The target was a probable nicotinate-nucleotide adenylyltransferase from Borreliaceae.

Target sequence: MRIAILGGTYNPVHIGHIFLAKEIEYLLNIDRVIFIPTCNPAHKLIDENVSVSNRIDMLKLALENEDKMFIDDCDIINGGITYTVDTISCVKKKYKNDKLFLIIGDDLFQNFDSWKDPQSIVSSVELVVAHRIYKERLKSSFKHIYIDNKIIPISSSEIRNRIVNGLPVSYLLPFGVLKYIKDNNLYVKKVNV

The starting binder was a helical minibinder of 63 residues: MSEEDRELLRRLRESADDPDEFRELLQKLLRGNLKAIREAADIFVENSDKIDENWRKKRRRRR

Predicted structure:
């Protein structure tokens, strides 16, 4: 099989993630798109009001009707700061005979040389760069390909900010995700008492 | 691209004053083929600022 790997915080998952996954599916002839939520981002802890379970539940709602999209727990099982090379090692054990595509945005690709074992990454998987912030293709000495995806200017950070400030978010979120956020009181401004 | 998808795209372009309709149409188009998905992405980008502006206008009038 041809397997695409999409890592991210998914805090929350949004329509931009779905657009990208759908384009990848067609442009690379992918059999499965695997969403891998991070447990603990290398640079900051996730907001204490939003658990890993909450992010997984929102992903489940977003992917409910997607026959080729799945959630993977490799980063969650690891439990701590997780490097992409270690995530790939975990995924390869599950998909030993499959072709793996690691999908990263160009915002991350610009610093790819500073990642842990970048040569091991590109030797183990096909590195695929998606446009996120640059229209032009970045140059790199590491083996990679680009896809010509549409840039969707949405971030989870902007969505969290909109929710805190009572701004419109419904059209940015997959079905069920906004209701889940409201039902679980996620992304609210904490009031010091 | 199907005739249904073309009609959904037309309706999507004209739904910036109804965020719920915009969201519903957008998610129907995401089940379509690559061409429908990519045109929906373009309309999404074109209309997101209009949706936010129309939402702010409605709040001012109703307050």
């Amino acid at each position: 099989m041809r397997i695409a790997i999409l890592g991210g915080t998914y805090n929350p998952v949004h329509i931009g993630h779905i657009f990208l996954a759908k384009e990848i599916e067609y442009l690379l002839n992918i059999d499965r798109v695997i969403f891998i939520p991070t447990c603990n981002p290398a640079h900051k802890l996730i907001d204490e009001n939003v658990s890993v379970s909450n992010r997984i539940d929102m992903l489940k709602l977003a992917l409910e009707n997607e026959d080729k999209m799945f959630i993977d727990d490799c980063d969650i099982i690891n439990g701590g700061i997780t490097y992409t090379v270690d995530t790939i090692s975990c995924v390869k054990k599950k998909y030993k005979n499959d072709k793996l595509f690691l999908i990263i945005g160009d915002d991350l690709f610009q610093n790819f040389d500073s990642w842990k074992d970048p040569q091991s990454i590109v030797s183990s998987v096909e590195l695929v760069v998606a446009h996120r912030i640059y229209k032009e293709r970045l140059k790199s000495s590491f083996k990679h390909i680009y896809i010509d995806n549409k840039i969707i200017p949405i971030s989870s950070s902007e969505i969290r900010n909109r929710i805190v400030n009572g701004l419109p978010v419904s059209y940015l979120l997959p079905f069920g995700v906004l209701k889940y956020i409201k039902d679980n009181n996620l992304y609210v401004k904490k009031v010091n008492v | 691209m199907s005739e249904e998808d073309r009609e959904l795209l037309r309706r999507l372009r004209e739904s910036a004053d109804d965020p719920d309709e915009f969201r519903e149409l957008l998610q129907k188009l995401l089940r379509g083929n690559l061409k429908a998905i990519r045109e929906a992405a373009d309309i999404f980008v074109e209309n997101s600022d209009k949706i936010d502006e129309n939402w702010r206008k409605k709040r001012r009038r109703r307050r």

The site comprised a target helix spanning I15 to L27, loops around E66 and from D148 to I154, and the stretch from R162 to F175. The binder faced it with its second and third helices. All structures and all effects on binding were computed rather than measured. Each mutant was built on, and compared with, the best design so far, called the template.

The first mutant carried A40->Q, at a third-helix alanine that lay against target F19. Its predicted grip on the target was looser. Q40 still met F19, but binder L26 lost that ring and the backbone of binder G32 lost its hydrogen bond to target Y26. The longer, polar side chain probably crowded a close fit.

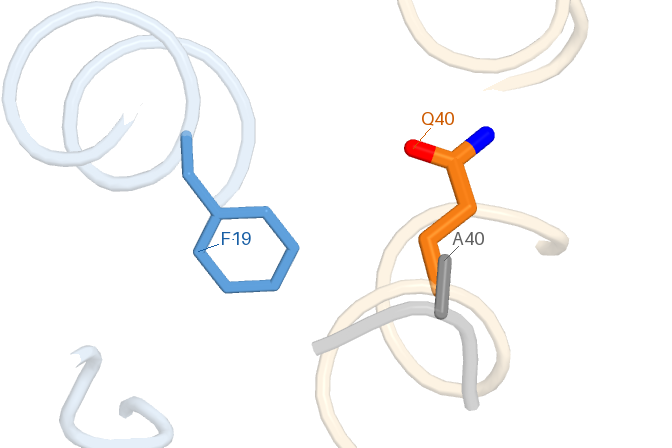
A40->Q beside target F19, with the old side chain in gray, the new one in orange and target residues in blue. Dashes in these pictures mark polar contacts in a single prediction; a bond that most other predictions lack is treated as absent in the text.

In I37->W/A41->M, the isoleucine had touched target F19, K22 and Y26, and the alanine F19 and K150. The computed effect on binding was strongly unfavorable. W37 lost Y26, M41 exchanged K150 for I152, and the binder's L26 and G32 contacts were again lost. The added bulk may have displaced the helices around target F19.

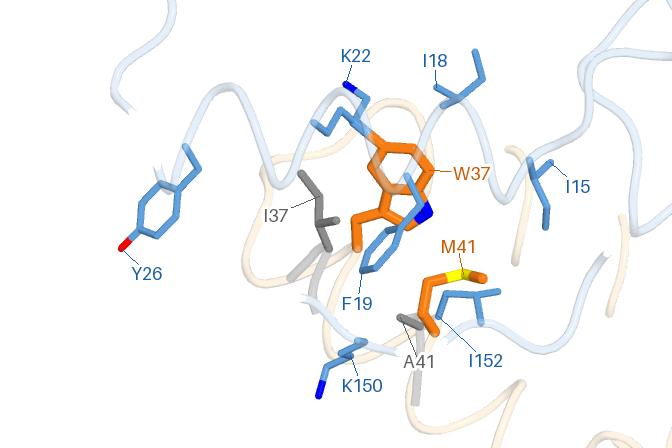
I37->W/A41->M with target F19, K22, Y26, K150 and I152.

The mutant I37->V/R38->Q/F44->W also altered binder R38, which formed a salt bridge with target E23 and a hydrogen bond to the D148 backbone, and binder F44, which sat among target I15, I152, I154, Y171 and L172. Once these mutations were introduced, the modelled interaction weakened. V37 fell short of Y26, Q38 hydrogen-bonded to E23 but released D148, and W44 traded I15 for P153. Poorer hydrophobic fit was a plausible cause, though no single mutation could be blamed.

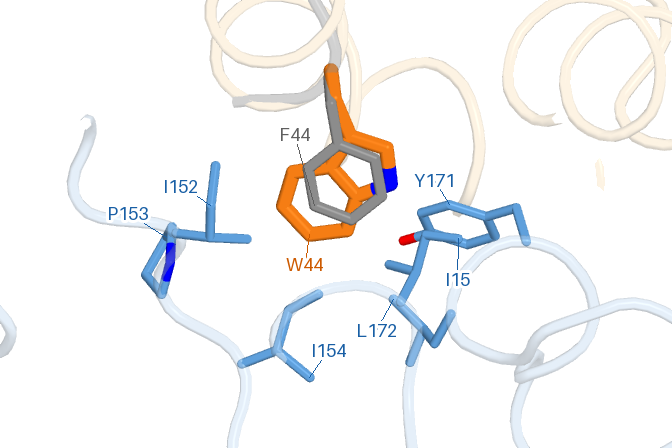
F44->W among target I15, I152, P153, I154, Y171 and L172.

Binding was next evaluated for Q27->N/L34->T. Binder Q27 had only grazed target L173, P174 and F175, whereas L34 rested on target E23 and Y26. The pair was predicted to hurt binding. N27 settled against F175 and T34 kept only Y26, a residue that binder G32 and I37 both lost. The shorter threonine probably supported this end of the interface less well.

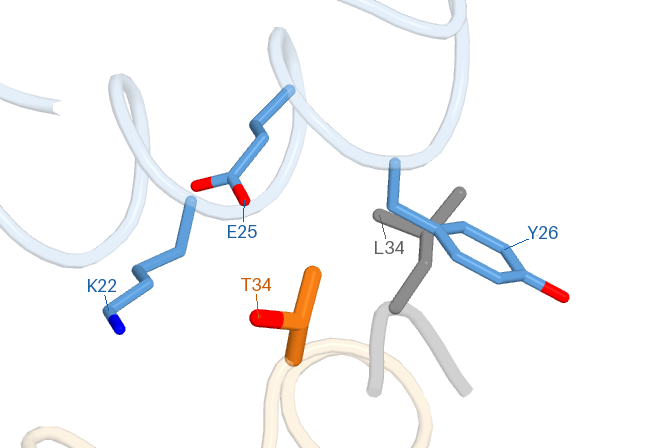
L34->T with target K22, E25 and Y26, the old binder superimposed on the new pose.

R59->V replaced a binder arginine in marginal contact with target G166. The target was expected to be bound about as well as by the template, which was retained. V59 found no stable partner and binder W55 lost target L167, suggesting that this edge contributed little.

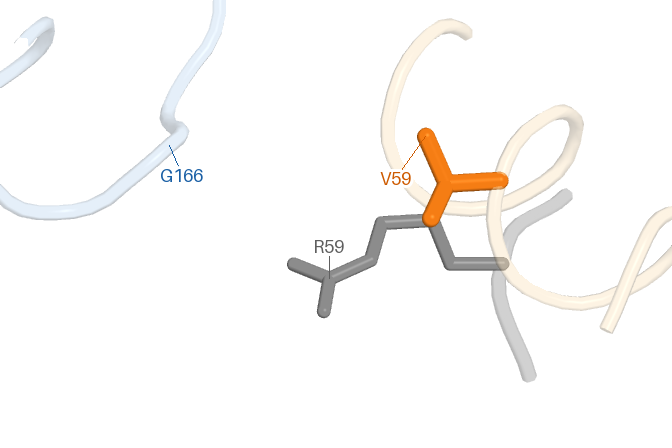
R59->V near target G166.

N33->Q/I37->T/D42->E combined a mutation at I37 with others at binder N33, which brushed target Y26, and D42, which formed a salt bridge with target K150. The predicted grip was much looser. E42 preserved the bridge, but Q33, T37 and the binder's G32 backbone all lost Y26. Weaker nonpolar packing on that ring was a likely contributor.

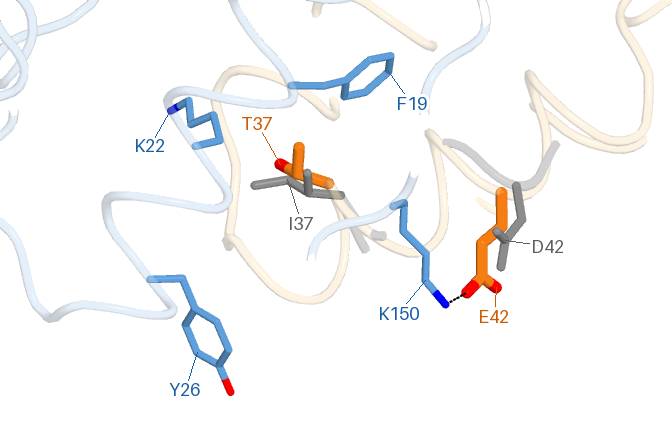
I37->T and D42->E with target F19, K22, Y26 and K150.

In R23->W/D52->W/W55->T, binder R23 had hydrogen-bonded to the target S170 backbone and lain against Y171. D52 had paired with target R162 and Y171, and W55 had covered L167 and P168. The computed effect was strongly unfavorable. W23 reached target I15, P174 and F175, W52 leaned on E158 and R162, and T55 touched only Y171. The new aromatic packing apparently did not offset the combined loss of polar bonds and the original tryptophan's coverage.

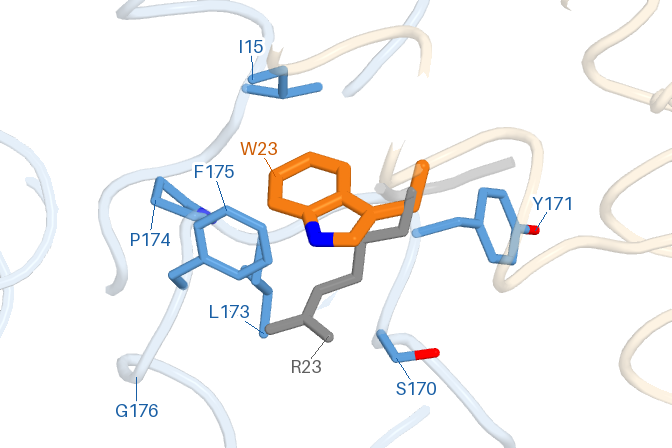
R23->W with target I15, S170, Y171, P174 and F175.

I37->Q/D42->E/S48->I revisited positions 37 and 42, which faced target F19, K22, Y26 and K150, and replaced a serine whose backbone hydrogen-bonded to target Y171. The modelled interaction weakened greatly. Q37 retained only K22, E42 hardly reached K150, and I48 touched Y171 without the hydrogen bond. Every substitution at 37 had lost Y26, suggesting that isoleucine fitted particularly well, although none was tested alone.

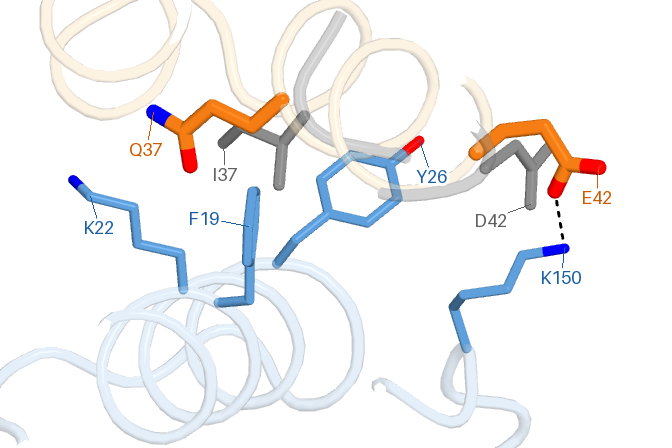
I37->Q and D42->E with target F19, K22, Y26 and K150.

R31->Q was evaluated at the end of the binder's second helix, where the arginine made only glancing contact with target N65. It was predicted to help binding and became the template. Q31 hydrogen-bonded to target E66. The shorter amide presumably sat at a better distance from this loop than the long, flexible arginine.

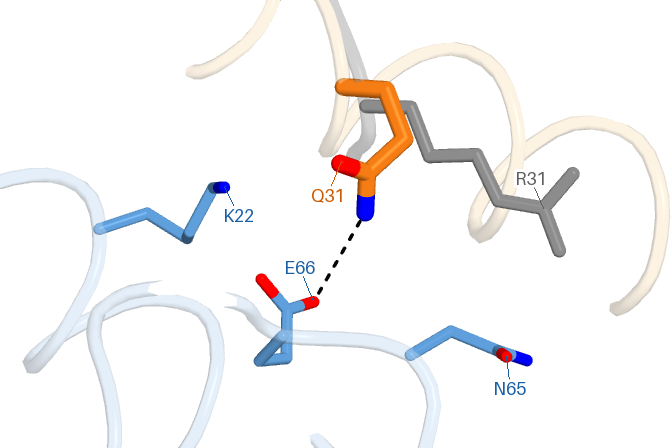
R31->Q near target K22, N65 and E66.

L34->G removed a side chain that, in the new template, lay against target E23, Y26 and L27. The target was expected to be bound less well. G34 scarcely met Y26, and the hydrogen bonds from binder Q31 and G32 disappeared. Leucine probably held this corner in place, and glycine may also have loosened the start of the third helix.

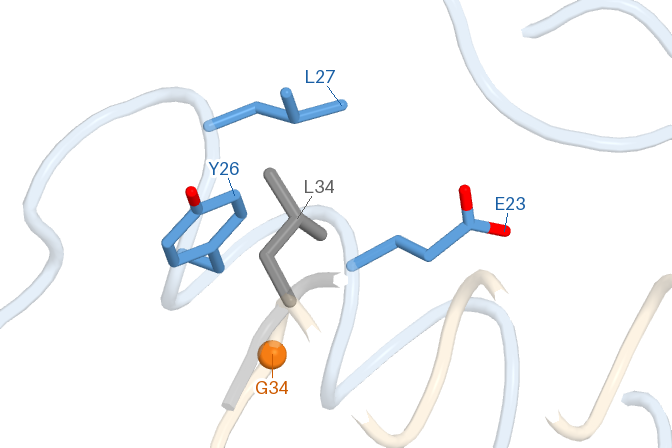
L34->G with target E23, Y26 and L27.

R23->I/L34->G paired the same mutation with replacement of the arginine that contacted target S170, Y171 and F175. The predicted grip was much looser than the template's. I23 stayed against S170 and Y171 but lost F175 and could not donate the hydrogen bond to the S170 backbone. The loss exceeded that of L34->G alone, implying that R23 made a contribution of its own.

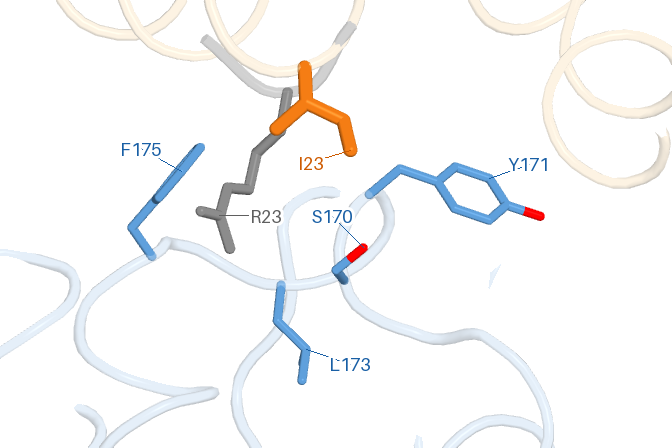
R23->I with target S170, Y171, L173 and F175.

In Q27->H/S48->K/R63->Q, binder Q27 had rested on target F175 and S48 on Y171, while the terminal R63 had no lasting contact. The computed effect was favorable, and this mutant became the template. H27 added target I15. K48 lay along I154 and Y171 and formed a salt bridge with E158, despite approaching the like-charged R162. Q63 remained unengaged. Wider coverage at 27 and 48 may have explained the gain, but their shares were not separated.

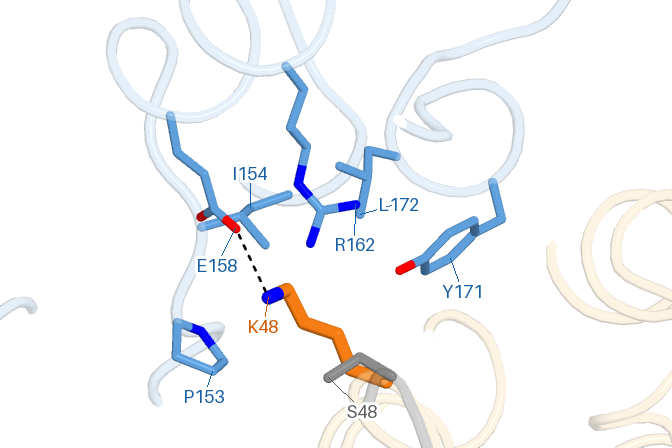
S48->K with target I154, E158, R162 and Y171.

L26->T/R56->L changed a binder leucine that touched target F19 and an arginine with no persistent target contact. The modelled interaction strengthened, and both mutations were carried forward. T26 kept F19 and added I15, while L56 only skimmed L167. The compact, branched threonine may have fitted better beside these residues, although the small contact changes did not fully explain the gain.

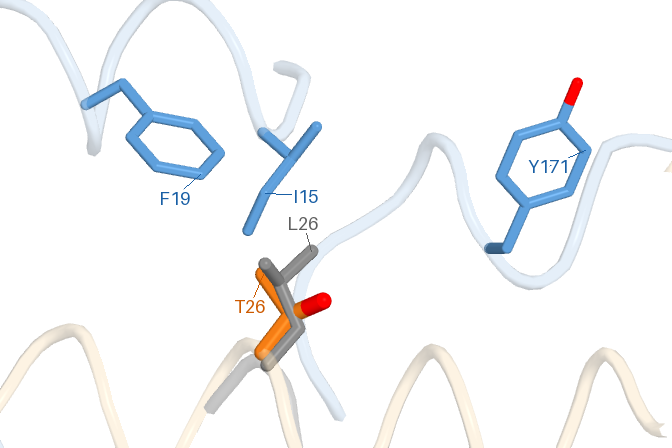
L26->T with target I15, F19 and Y171.

Binding was then evaluated for R23->A/H27->N/L34->G. In the template, R23 bonded to target S170, H27 touched I15 and P174, and L34 covered E23, Y26 and L27. The combination was predicted to hurt binding severely. A23 kept only Y171, N27 shifted to F175, and binder Q31 and G32 again lost their hydrogen bonds. As before, shortening both 23 and 34 appeared to undermine separate parts of the interface.

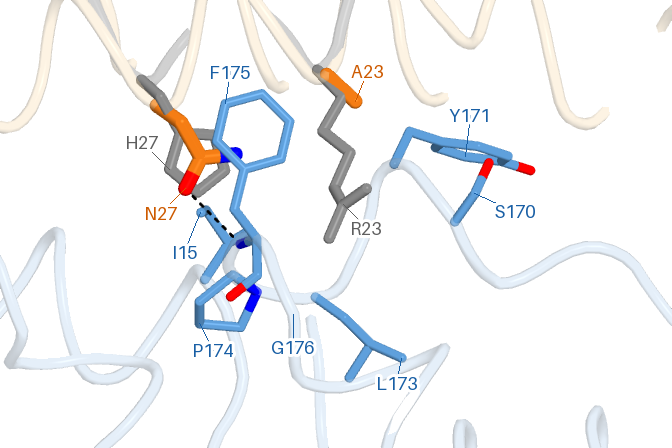
R23->A and H27->N with target I15, S170, Y171, P174 and F175.

A41->S/F44->Q/I51->L altered the third helix where A41 met target F19 and K150, F44 filled the hollow between I15, F19, I152, I154, Y171 and L172, and I51 touched Y171. The target was expected to be bound far less well. No reliable binding pose emerged, so new contacts could not be assigned. A polar amide in place of the central phenyl ring was the likeliest cause, though it was not isolated.

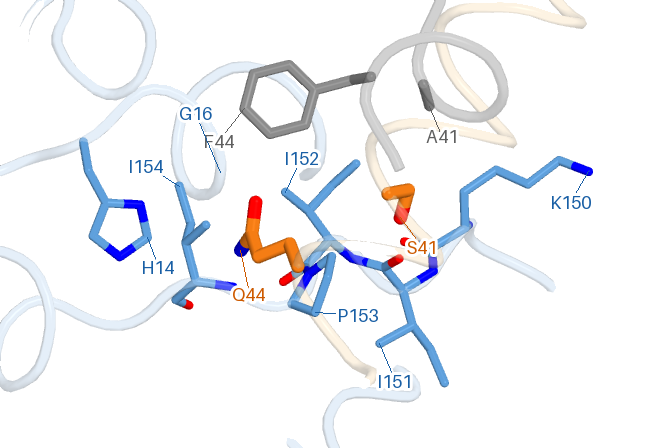
F44->Q and A41->S near target K150, I152 and I154, the mutant superimposed on the template's pose.

H27->L/D42->W/I51->K replaced the binder residues that contacted target I15 and P174, K150, and Y171, respectively. The predicted grip was much looser, and the binder's placement was again uncertain. Removing the acid beside K150 and placing a charge beside Y171 could each have been costly, but no contacts were available to distinguish the causes.

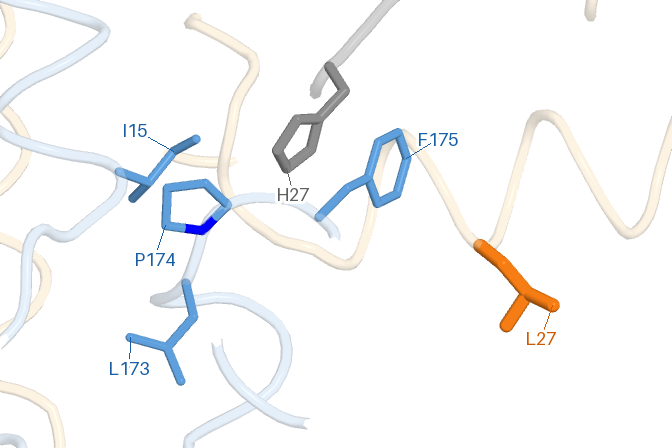
H27->L with target I15, L173, P174 and F175, the mutant superimposed on the template's pose.

R38->H changed the arginine that bridged to target E23 and bonded to the D148 backbone while lying near the positive K150. The computed effect was essentially null, and the template was kept. H38 hydrogen-bonded to E23 and remained against K150. Relief of charge repulsion may have balanced the lost salt bridge and backbone bond.

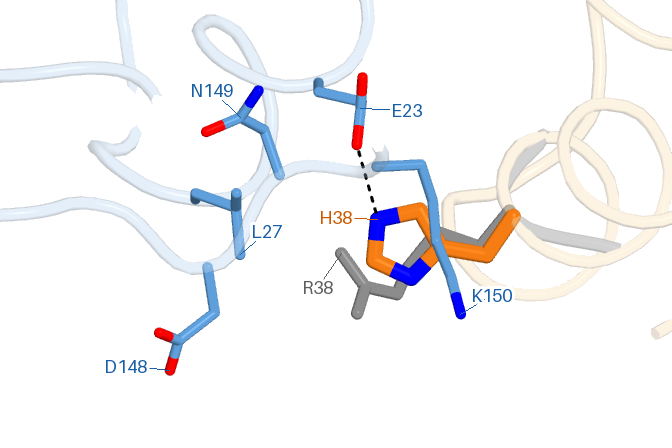
R38->H with target E23, L27, D148, N149 and K150.

D52->A removed the binder's salt bridge with target R162 and a hydrogen bond to Y171. The modelled interaction persisted at about the same strength, and the mutation was not adopted. A52 rested on target P168, while binder K48 shifted from I154 toward P153 and L172. These polar bonds probably offered little net benefit, as is common where water competes for them.

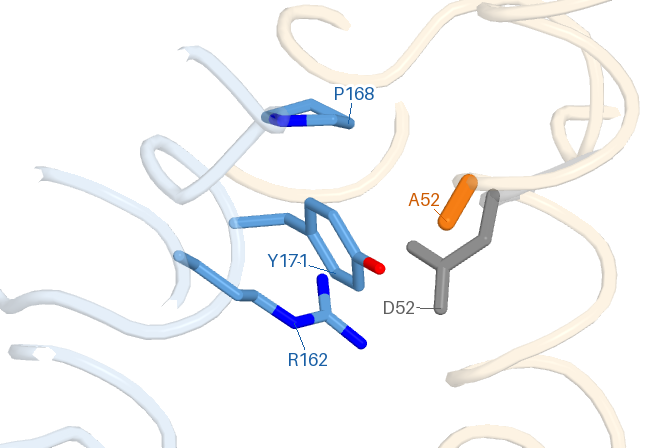
D52->A with target R162, P168 and Y171.

The best design carried L26->T/Q27->H/R31->Q/S48->K/R56->L/R63->Q. It was predicted to bind far better than the starting binder, with a confidently modelled interface.

Final sequence: MSEEDRELLRRLRESADDPDEFRELTHKLLQGNLKAIREAADIFVENKDKIDENWLKKRRRRQ

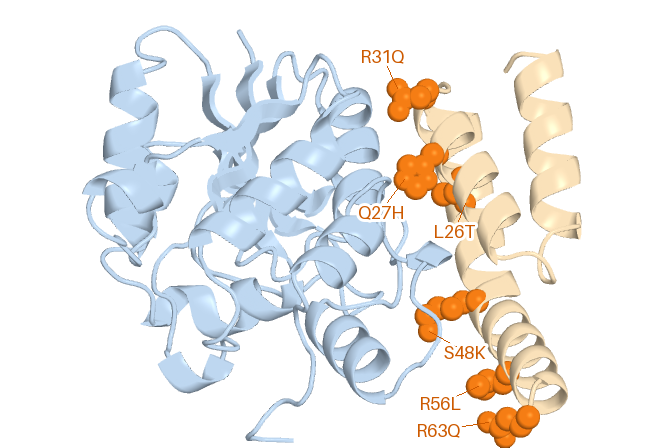
The final complex, with the target in pale blue, the binder in pale orange and side chains that differed from the start as orange spheres.

Overall, the predictions favored a closely fitted hydrophobic center: phenylalanine at binder position 44 among target I15, F19, I152, I154, Y171 and L172, with small residues at 40 and 41 against F19. They also favored L34 and I37 on target Y26, accompanied by the G32 backbone hydrogen bond, and arginine at 23 reaching the target S170 backbone. Around this center, glutamine at 31 bonding to target E66 was the only predicted gain traced to a single mutation. T26 and H27 near target I15, and K48 along I154 and Y171, were favored as parts of combinations. Binder positions 38, 52 and 59 each tolerated a substitution, so not every salt bridge appeared necessary. The predictions argued against added bulk near target F19, shortening 23 or 34, and, on the evidence of combined mutations, polar residues at 37 or 44.